Scientist: A phenylalanine in a loop, flanked by charged residues, marks our site on glutamyl-Q tRNA(Asp) synthetase from Eggerthellaceae.

The target sequence is: MTFDAAKSASPTVPVVGRFAPSPSGQLHAGNIFSALIAWLVARQANGCIVLRIEDLDPARCRAEYARDIMRDFKKLGFDWDEGPLFQSTRTQAYQEAFDQLRQRGLLYPCFCSRADIHAASAPHGGSVVYAGTCRNLAPDVVARRVHELAEIGRQPAWRVMVPDTVVSFTDRMQGVSTQNLKDTCGDFIVRRADGVFAYQLAVVIDDAAQGVTSVVRGVDLLESAARQQYLQDLLGLPHPAYAHVPLLVNATGRRLSKRDQDASLKRMLETYRFPEALIGHLSYLAGIIDTDEAVTPQELIAVANLDRLRGVSHITFS

The starting minibinder is: MTLEEFFQKIYERIGDEEFKILRAKIHRVDRKLKKKYGENSPEYKEIEKKFDEIEEAMDRVLEENE

This is the structural model for those sequences.
């Protein structure tokens, strides 16, 4: 299947991509690469891009990071057509979906540790398979535990029940992805004990609300697709097309150093001088252009060959 | 007029997107010349100074129009 959206997509399905950064830090090279590919997928199809700021967790997210990210996108030439939509303003939508699932008996309260709660607020959080400790608590035990928490001004976290079933989809870059949800994640958190809604629920609701049809993101989020498709099915929401882009790794094929992983655009431009030089270098390393030269994203629309990312899980960043 | 004033007039005529394309094209020519002559050659050192002046002026225009 070619990656050209005009060749791969139905003529009746417009391409709506998105940038969905969490404002918990500065953009780094991996974020920039993922955003570039998301932008190219949309623009090569004459589609649009929406911006969402995923500021779900006020303890981790800062308004200055959201401003810095938008400034950096502008400097890189990654324009967007709608947004920003701030998830901190969306709690009513998440609550409505939560109530729907709870009324159907698909959620249960969880009294497990604080570490599970904090993990649920990040895209990579909740990778530990939950054993189901709270799933089958007797109703009187649940009522007692809820009452005990209420006496100290607290409430439980909430998990969605996952079935022992296989979820499959075809990722546009990585191919067929198959998971059994019970085996790979177990029942997962949809709302934390402090009232913060989990990434897995919020992303599904807001992709639908913004009309997103094309999700492009790092391959480190590939495991999330099964959980998200399950929530989409439960909520009667459409499945976007997914493309999971390669991770940037060092010359030995391992994770980038903390310094390189955390380098801001400003710091990278000390080496590259221009955003276009960084973009050209990343595009060359990814193999989507043949020459290591400065290019703008606009110029890449005509020349970038995204089909060369098919089956690629890692790109050496040097 | 100064080089910066000249590029500001270009920027106003062609806009942000085309100006960034122009900067990328200039940088590509600079790199081709660097590769052809070698970074430390007398031929490239003369050219390098002119390209640095051009690129710095273009950078200031983009910075001032953020």
């Amino acid at each position: 299947m070619t990656f050209d959206a005009a060749k791969s997509a139905s003529p009746t399905v417009p391409v709506v991509g998105r940038f969905a950064p969490s404002p918990s830090g500065q953009l780094h090279a991996g974020n920039i690469f993922s955003a570039l590919i998301a932008w190219l997928v949309a623009r090569q199809a004459n589609g649009c891009i929406v911006l969402r700021i995923e500021d779900l967790d006020p303890a981790r997210c800062r308004a200055e990071y959201a401003r810095d990210i938008m400034r950096d996108f502008k400097k890189l030439g990654f324009d967007w057509d709608e947004g920003p939509l701030f998830q901190s303003t969306r709690t009513q939508a998440y609550q409505e979906a939560f109530d729907q699932l709870r009324q159907r008996g698909l959620l249960y309260p969880c009294f497990c540790s604080r570490a599970d709660i904090h993990a649920a607020s990040a895209p990579h959080g909740g990778s530990v398979v939950y054993a189901g400790t709270c799933r089958n608590l007797a109703p009187d035990v649940v009522a007692r535990r809820v009452h005990e928490l209420a006496e100290i001004g607290r409430q439980p976290a909430w998990r969605v029940m996952v079935p022992d079933t296989v979820v499959s989809f075809t990722d546009r870059m990585q191919g067929v992805s198959t998971q059994n949800l019970k085996d790979t994640c177990g029942d997962f958190i949809v709302r934390r004990a402090d009232g913060v809604f989990a990434y897995q629920l919020a992303v599904v609701i807001d992709d639908a609300a913004q009309g997103v049809t094309s999700v492009v993101r790092g391959v480190d989020l590939l495991e999330s697709a099964a959980r998200q498709q399950y929530l989409q099915d439960l909520l009667g929401l459409p499945h976007p097309a997914y493309a999971h882009v390669p991770l940037l790794v060092n010359a030995t094929g391992r994770r980038l150093s903390k310094r390189d992983q955390d380098a801001s655009l400003k710091r990278m431009l000390e080496t590259y001088r221009f955003p276009e030089a960084l973009i050209g270098h990343l595009s060359y390393l990814a193999g989507i252009i043949d020459t290591d030269e400065a290019v703008t994203p606009q110029e890449l629309i005509a020349v970038a060959n995204l089909d060369r990312l098919r089956g690629v899980s890692h790109i050496t960043f040097s | 007029m100064t080089l910066e004033e000249f590029f500001q007039k270009i920027y106003e005529r062609i806009g942000d997107e085309e100006f960034k394309i122009l900067r990328a094209k200039i940088h590509r020519v600079d790199r081709k010349l660097k590769k052809k002559y070698g970074e430390n050659s007398p031929e490239y050192k003369e050219i390098e100074k002119k390209f640095d002046e051009i690129e710095e002026a273009m950078d200031r225009v983009l910075e001032e129009n953020e």

Colleague: That is the target's Phe274. Binder helices 2 and 3 meet it, and helix 2 also runs along target residues Asp292 to Glu299. The binder ends at residue 66, so every higher number belongs to the target. All structures and binding effects here are computed, not measured.

Scientist: Each step is compared with the best design so far, the reference. If we introduce p.Lys25Leu, should we expect the binder to improve?

Colleague: No, expect a decline. Lys25, on helix 2, only grazes the target's Glu299, yet with leucine the binder has no reliable placement. Losing a positive charge near an acidic patch may be the cause. Lysine stays.

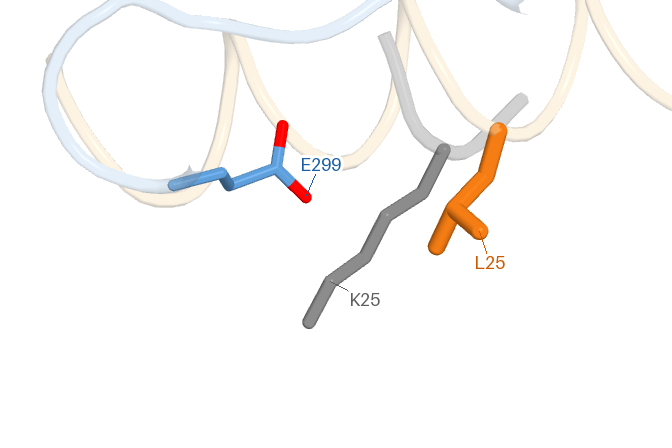
The p.Lys25Leu swap beside Glu299, with the old side chain gray, the new one orange and target residues blue. Dashes in these pictures mark polar contacts in a single prediction; the text counts only contacts that most of the models share.

Scientist: How does p.Glu55Tyr alter the predicted interaction?

Colleague: It is greatly enhanced. Glu55, on helix 3, touches Phe274 and forms a salt bridge with Arg273. Tyrosine keeps the Phe274 contact, perhaps as a better partner for that ring, while the binder's Asp59 takes over pairing with Arg273. Asp52 loses its bridge to Arg273, and Arg31 its hydrogen bond to the Asp292 backbone. This becomes the reference.

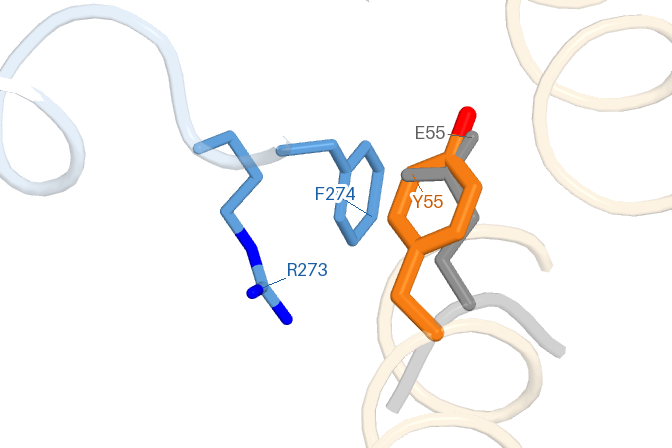
The p.Glu55Tyr swap with target Arg273 and Phe274.

Scientist: Is predicted binding enhanced by p.Arg28Val?

Colleague: No, diminished. From helix 2, Arg28 lies against Glu293, hydrogen-bonds to the Ala294 backbone and pairs with Glu299. Short, nonpolar valine retains only the Glu293 contact. Lys25 picks up the bridge to Glu299, apparently without making up the loss, so arginine stays.

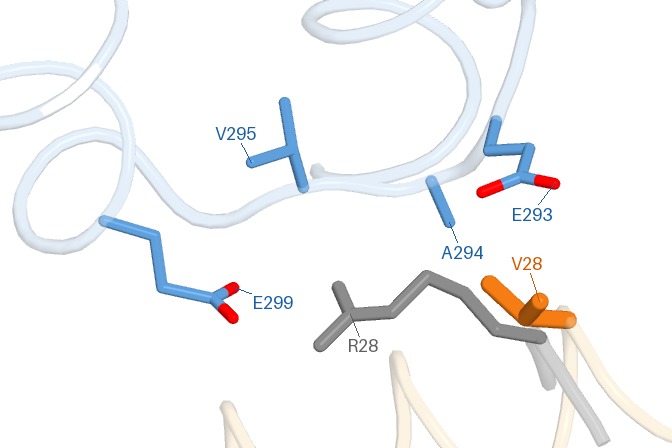
The p.Arg28Val swap with target Glu293, Ala294, Val295 and Glu299.

Scientist: Does p.Lys25Tyr weaken or strengthen the modelled association?

Colleague: It weakens it sharply. Lysine's faint touch on Glu299 gives way to no lasting contact. That hardly explains so large a drop, though tyrosine, like leucine, removes a positive charge. We keep lysine.

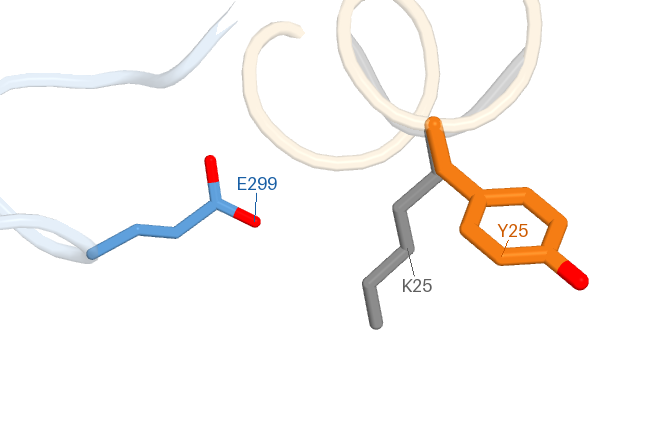
The p.Lys25Tyr swap near target Glu299.

Scientist: Should we expect an improvement from p.Glu66Asp?

Colleague: No, expect no meaningful change. The binder's last residue merely brushes the target's Lys75, and the shorter aspartate has no persistent partner. The reference stands.

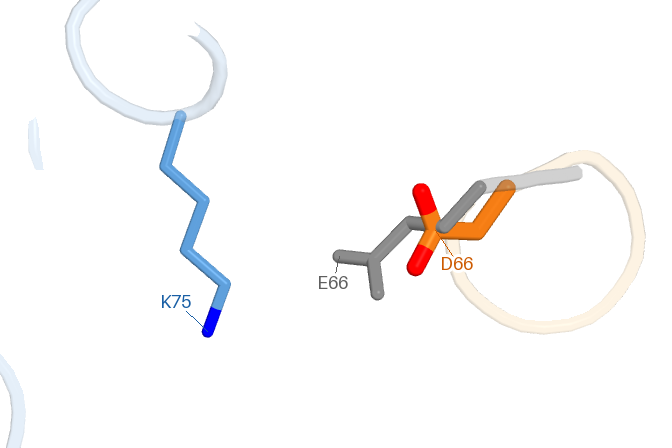
The p.Glu66Asp swap near target Lys75.

Scientist: What does p.Arg23Ser do to the computed interaction?

Colleague: It is greatly diminished. Arg23, on helix 2, rests against Phe274 and forms a salt bridge with Glu276. Serine has neither the reach nor the charge for that, which probably explains why the binder's placement becomes uncertain. Arginine stays.

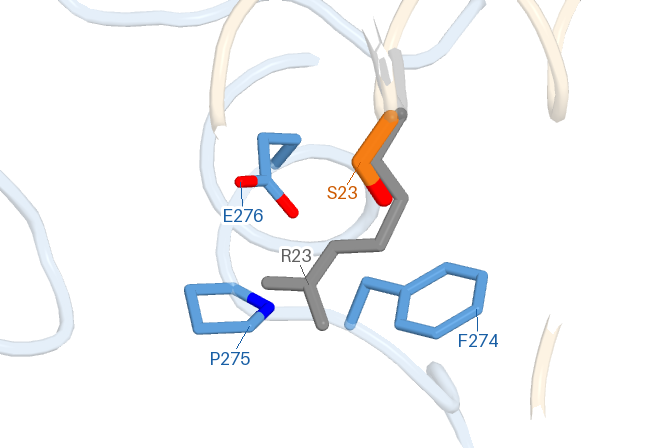
The p.Arg23Ser variant laid onto the earlier design's pose, with target Phe274, Pro275 and Glu276.

Scientist: Does p.Tyr55Phe enhance predicted binding?

Colleague: No, it diminishes it greatly. Both rings touch Phe274, so the contacts leave this unexplained. The only chemical difference is the hydroxyl, which suggests that an aromatic ring alone is insufficient here. Tyr55 stays.

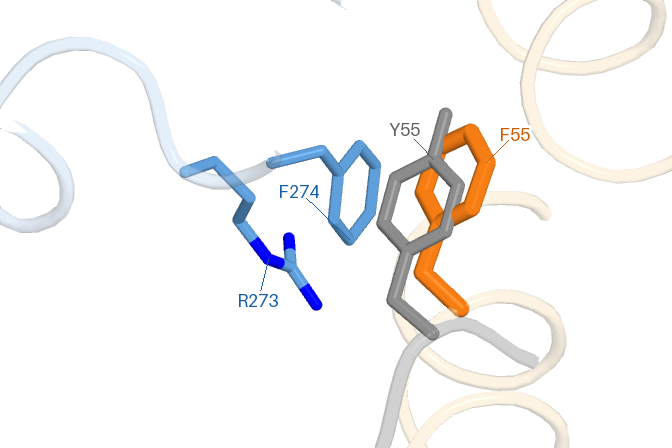
The p.Tyr55Phe swap with target Arg273 and Phe274.

Scientist: Is p.Glu56Gln predicted to weaken or strengthen the association?

Colleague: Neither. Glu56, on helix 3, only skims Arg273, and neutral glutamine makes no stable contact, so this charge seems to matter little. The binder's Ile21 gains a contact with Gln298, but the reference is unchanged.

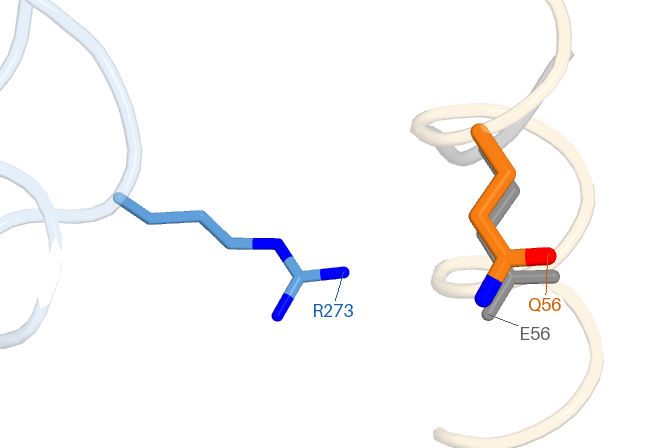
The p.Glu56Gln swap near target Arg273.

Scientist: If we introduce p.Ala24Leu, should the binder improve?

Colleague: No, expect a steep decline. Ala24, on helix 2, sits against Glu276 and Ala294. With leucine, no dependable binding arrangement emerges, probably because the space is too tight for it. We keep alanine.

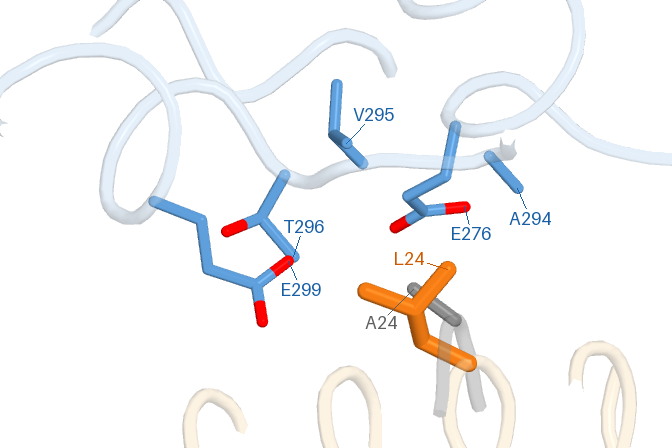
The p.Ala24Leu swap with target Glu276, Ala294, Val295, Thr296 and Glu299.

Scientist: How does p.His27Tyr alter the modelled interaction?

Colleague: It is enhanced. His27, on helix 2, touches Phe274 and Ala294. Tyrosine keeps both and reaches Ala277, so the larger ring may fill this nonpolar patch better. Ile21 gains contact with Gln298, and Arg28 settles against Ala294 as Ala24 loses touch with it. The reference now carries Tyr27 and Tyr55.

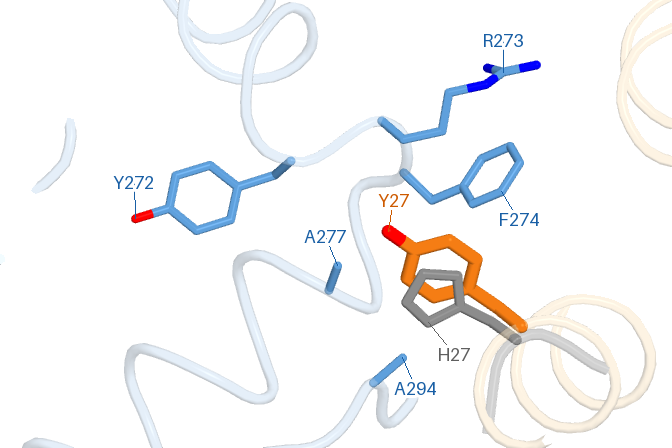
The p.His27Tyr swap with target Tyr272, Arg273, Phe274, Ala277 and Ala294.

Scientist: Is computed binding enhanced by p.Arg28Tyr?

Colleague: No, greatly diminished. Tyrosine touches Glu293 but loses Ala294, backbone hydrogen bond included, and the Glu299 salt bridge. Other helix 2 contacts shift: Glu17 touches and hydrogen-bonds to Thr296, Ile21 leaves Thr296 and Gln298, and Ala24 trades Glu276 for Ala294. Bulk seems no substitute for arginine's polar tip, so Arg28 stays.

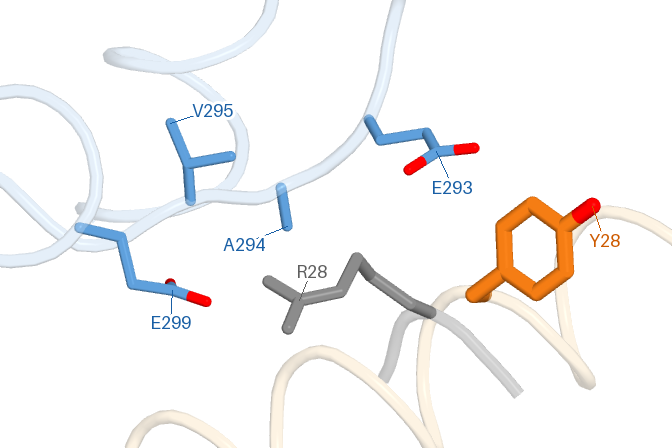
The p.Arg28Tyr swap with target Glu293, Ala294, Val295 and Glu299.

Scientist: Does p.Ala24Asp weaken or strengthen the predicted association?

Colleague: It weakens it severely, leaving the binding position in doubt. Alanine's methyl group lies against Glu276, where aspartate would plausibly add both crowding and charge repulsion. Alanine stays.

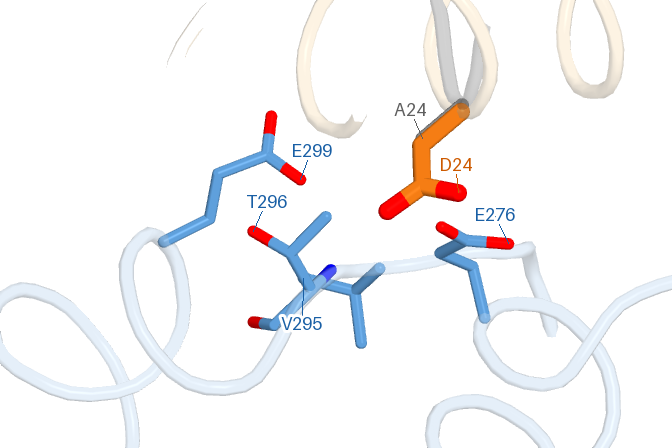
The p.Ala24Asp variant laid onto the earlier design's pose, with target Glu276, Val295, Thr296 and Glu299.

Scientist: Should we expect p.Glu17Leu to improve the binder?

Colleague: No, expect much the same result. Glu17, on helix 2, leans on Gln298, and so does leucine. That contact apparently needs no negative charge. The reference keeps glutamate.

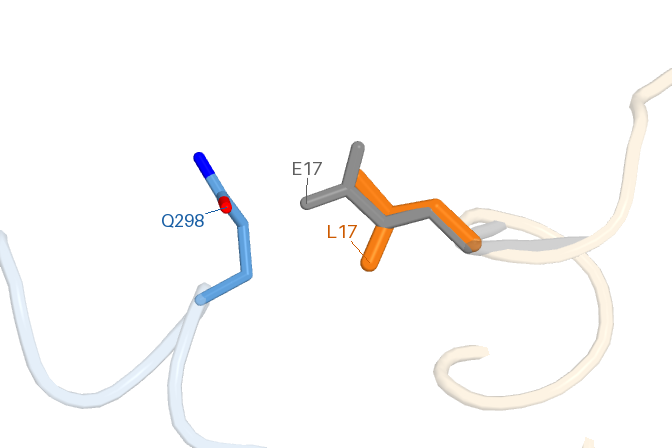
The p.Glu17Leu swap against target Gln298.

Scientist: How does p.Glu17Val change the predicted interaction?

Colleague: It is enhanced. Valine also meets Gln298, while Ile21 loses its contact there, so the contacts offer no clear reason. Since leucine makes no difference, compact shape may matter more than simply being nonpolar. Val17 joins the reference.

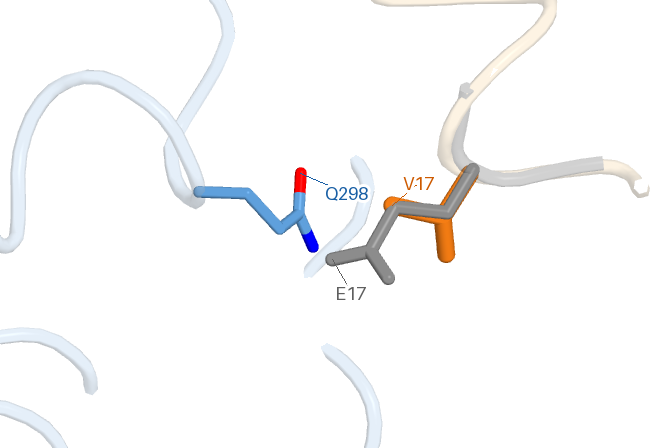
The p.Glu17Val swap against target Gln298.

Scientist: Is modelled binding enhanced by p.Arg23Phe?

Colleague: No, greatly diminished. The Phe274 contact and Glu276 salt bridge disappear, and the binder docks differently, with Phe23 against the target's Met70 and Pro84. Taken with the serine result, this suggests that arginine helps fix the binder's position. It stays.

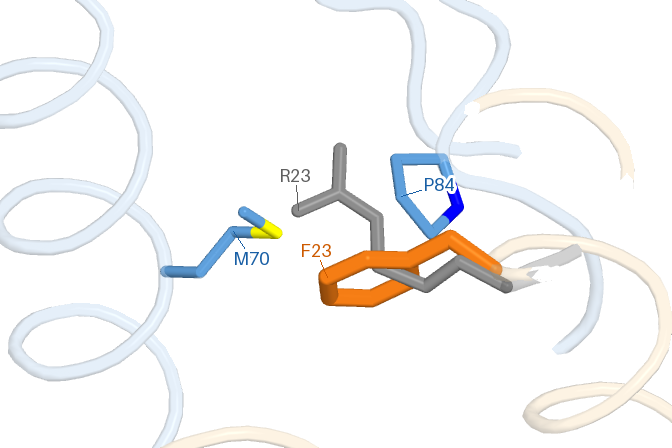
The p.Arg23Phe swap, with the old binder laid onto the new pose beside target Met70 and Pro84.

Scientist: Does p.Ala24Pro weaken or strengthen the computed association?

Colleague: It weakens it greatly. Alanine fits against Glu276, whereas the proline variant cannot be placed with confidence. Proline is bulkier and lacks the backbone hydrogen a helix relies on, so it may also distort helix 2. We keep alanine.

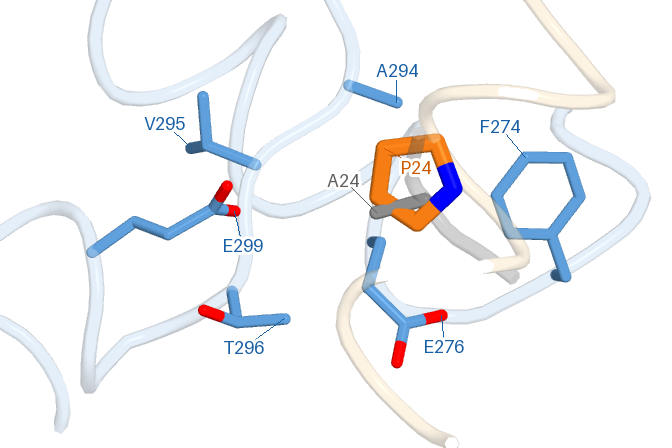
The p.Ala24Pro swap with target Phe274, Glu276, Ala294, Val295, Thr296 and Glu299.

Scientist: If we introduce p.Arg28Met, should we expect improvement?

Colleague: No, expect a large decline. Methionine preserves the contacts with Glu293 and Ala294, but neither the backbone hydrogen bond nor the Glu299 salt bridge. Tyr27 trades Ala294 for Arg273, and the binder's Lys20 loses its hydrogen bond to the Lys74 backbone. As with valine and tyrosine, the missing polar interactions are the likely cost. Arg28 stays.

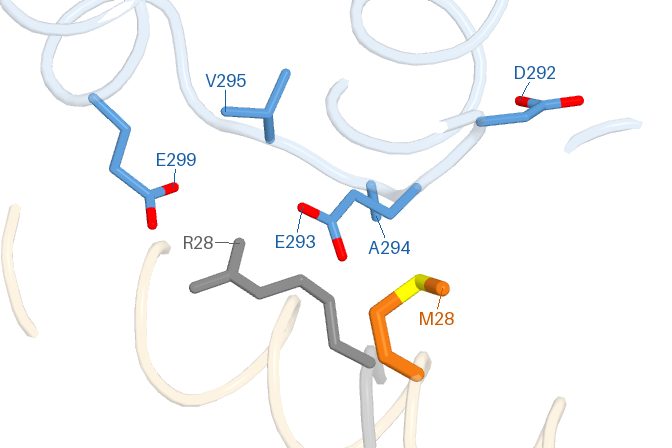
The p.Arg28Met swap with target Asp292, Glu293, Ala294, Val295 and Glu299.

Scientist: Which design comes out best overall?

Colleague: The one carrying p.Glu17Val/p.His27Tyr/p.Glu55Tyr. It is predicted to bind far better than the start, with a confidently modelled interface.

Its sequence is: MTLEEFFQKIYERIGDVEFKILRAKIYRVDRKLKKKYGENSPEYKEIEKKFDEIYEAMDRVLEENE

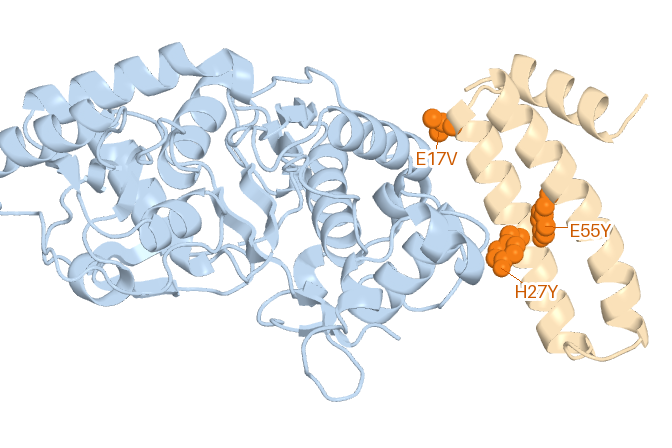
The whole final complex, with the target pale blue, the binder pale orange and the side chains that differ from the start as orange spheres.

Scientist: So what does this target want from a binder?

Colleague: The predictions favor tyrosines at binder positions 27 and 55 around the target's Phe274, with the hydroxyl retained at 55. They favor arginine at 23 to pair with Glu276, and at 28 to engage Glu299 and the Ala294 backbone. Position 24 does best with small, helix-friendly alanine, and position 17 with compact valine against Gln298.

Further modelled contacts, not probed by swaps, come from Lys20 at the Lys74 backbone, Ile21 against Thr296 and Glu299, and Asp59 paired with Arg273. Positions 56 and 66 tolerate the conservative swaps tried. The predictions argue against replacing either arginine with an uncharged residue, putting leucine or tyrosine in place of Lys25, or bringing bulk, negative charge or proline to position 24.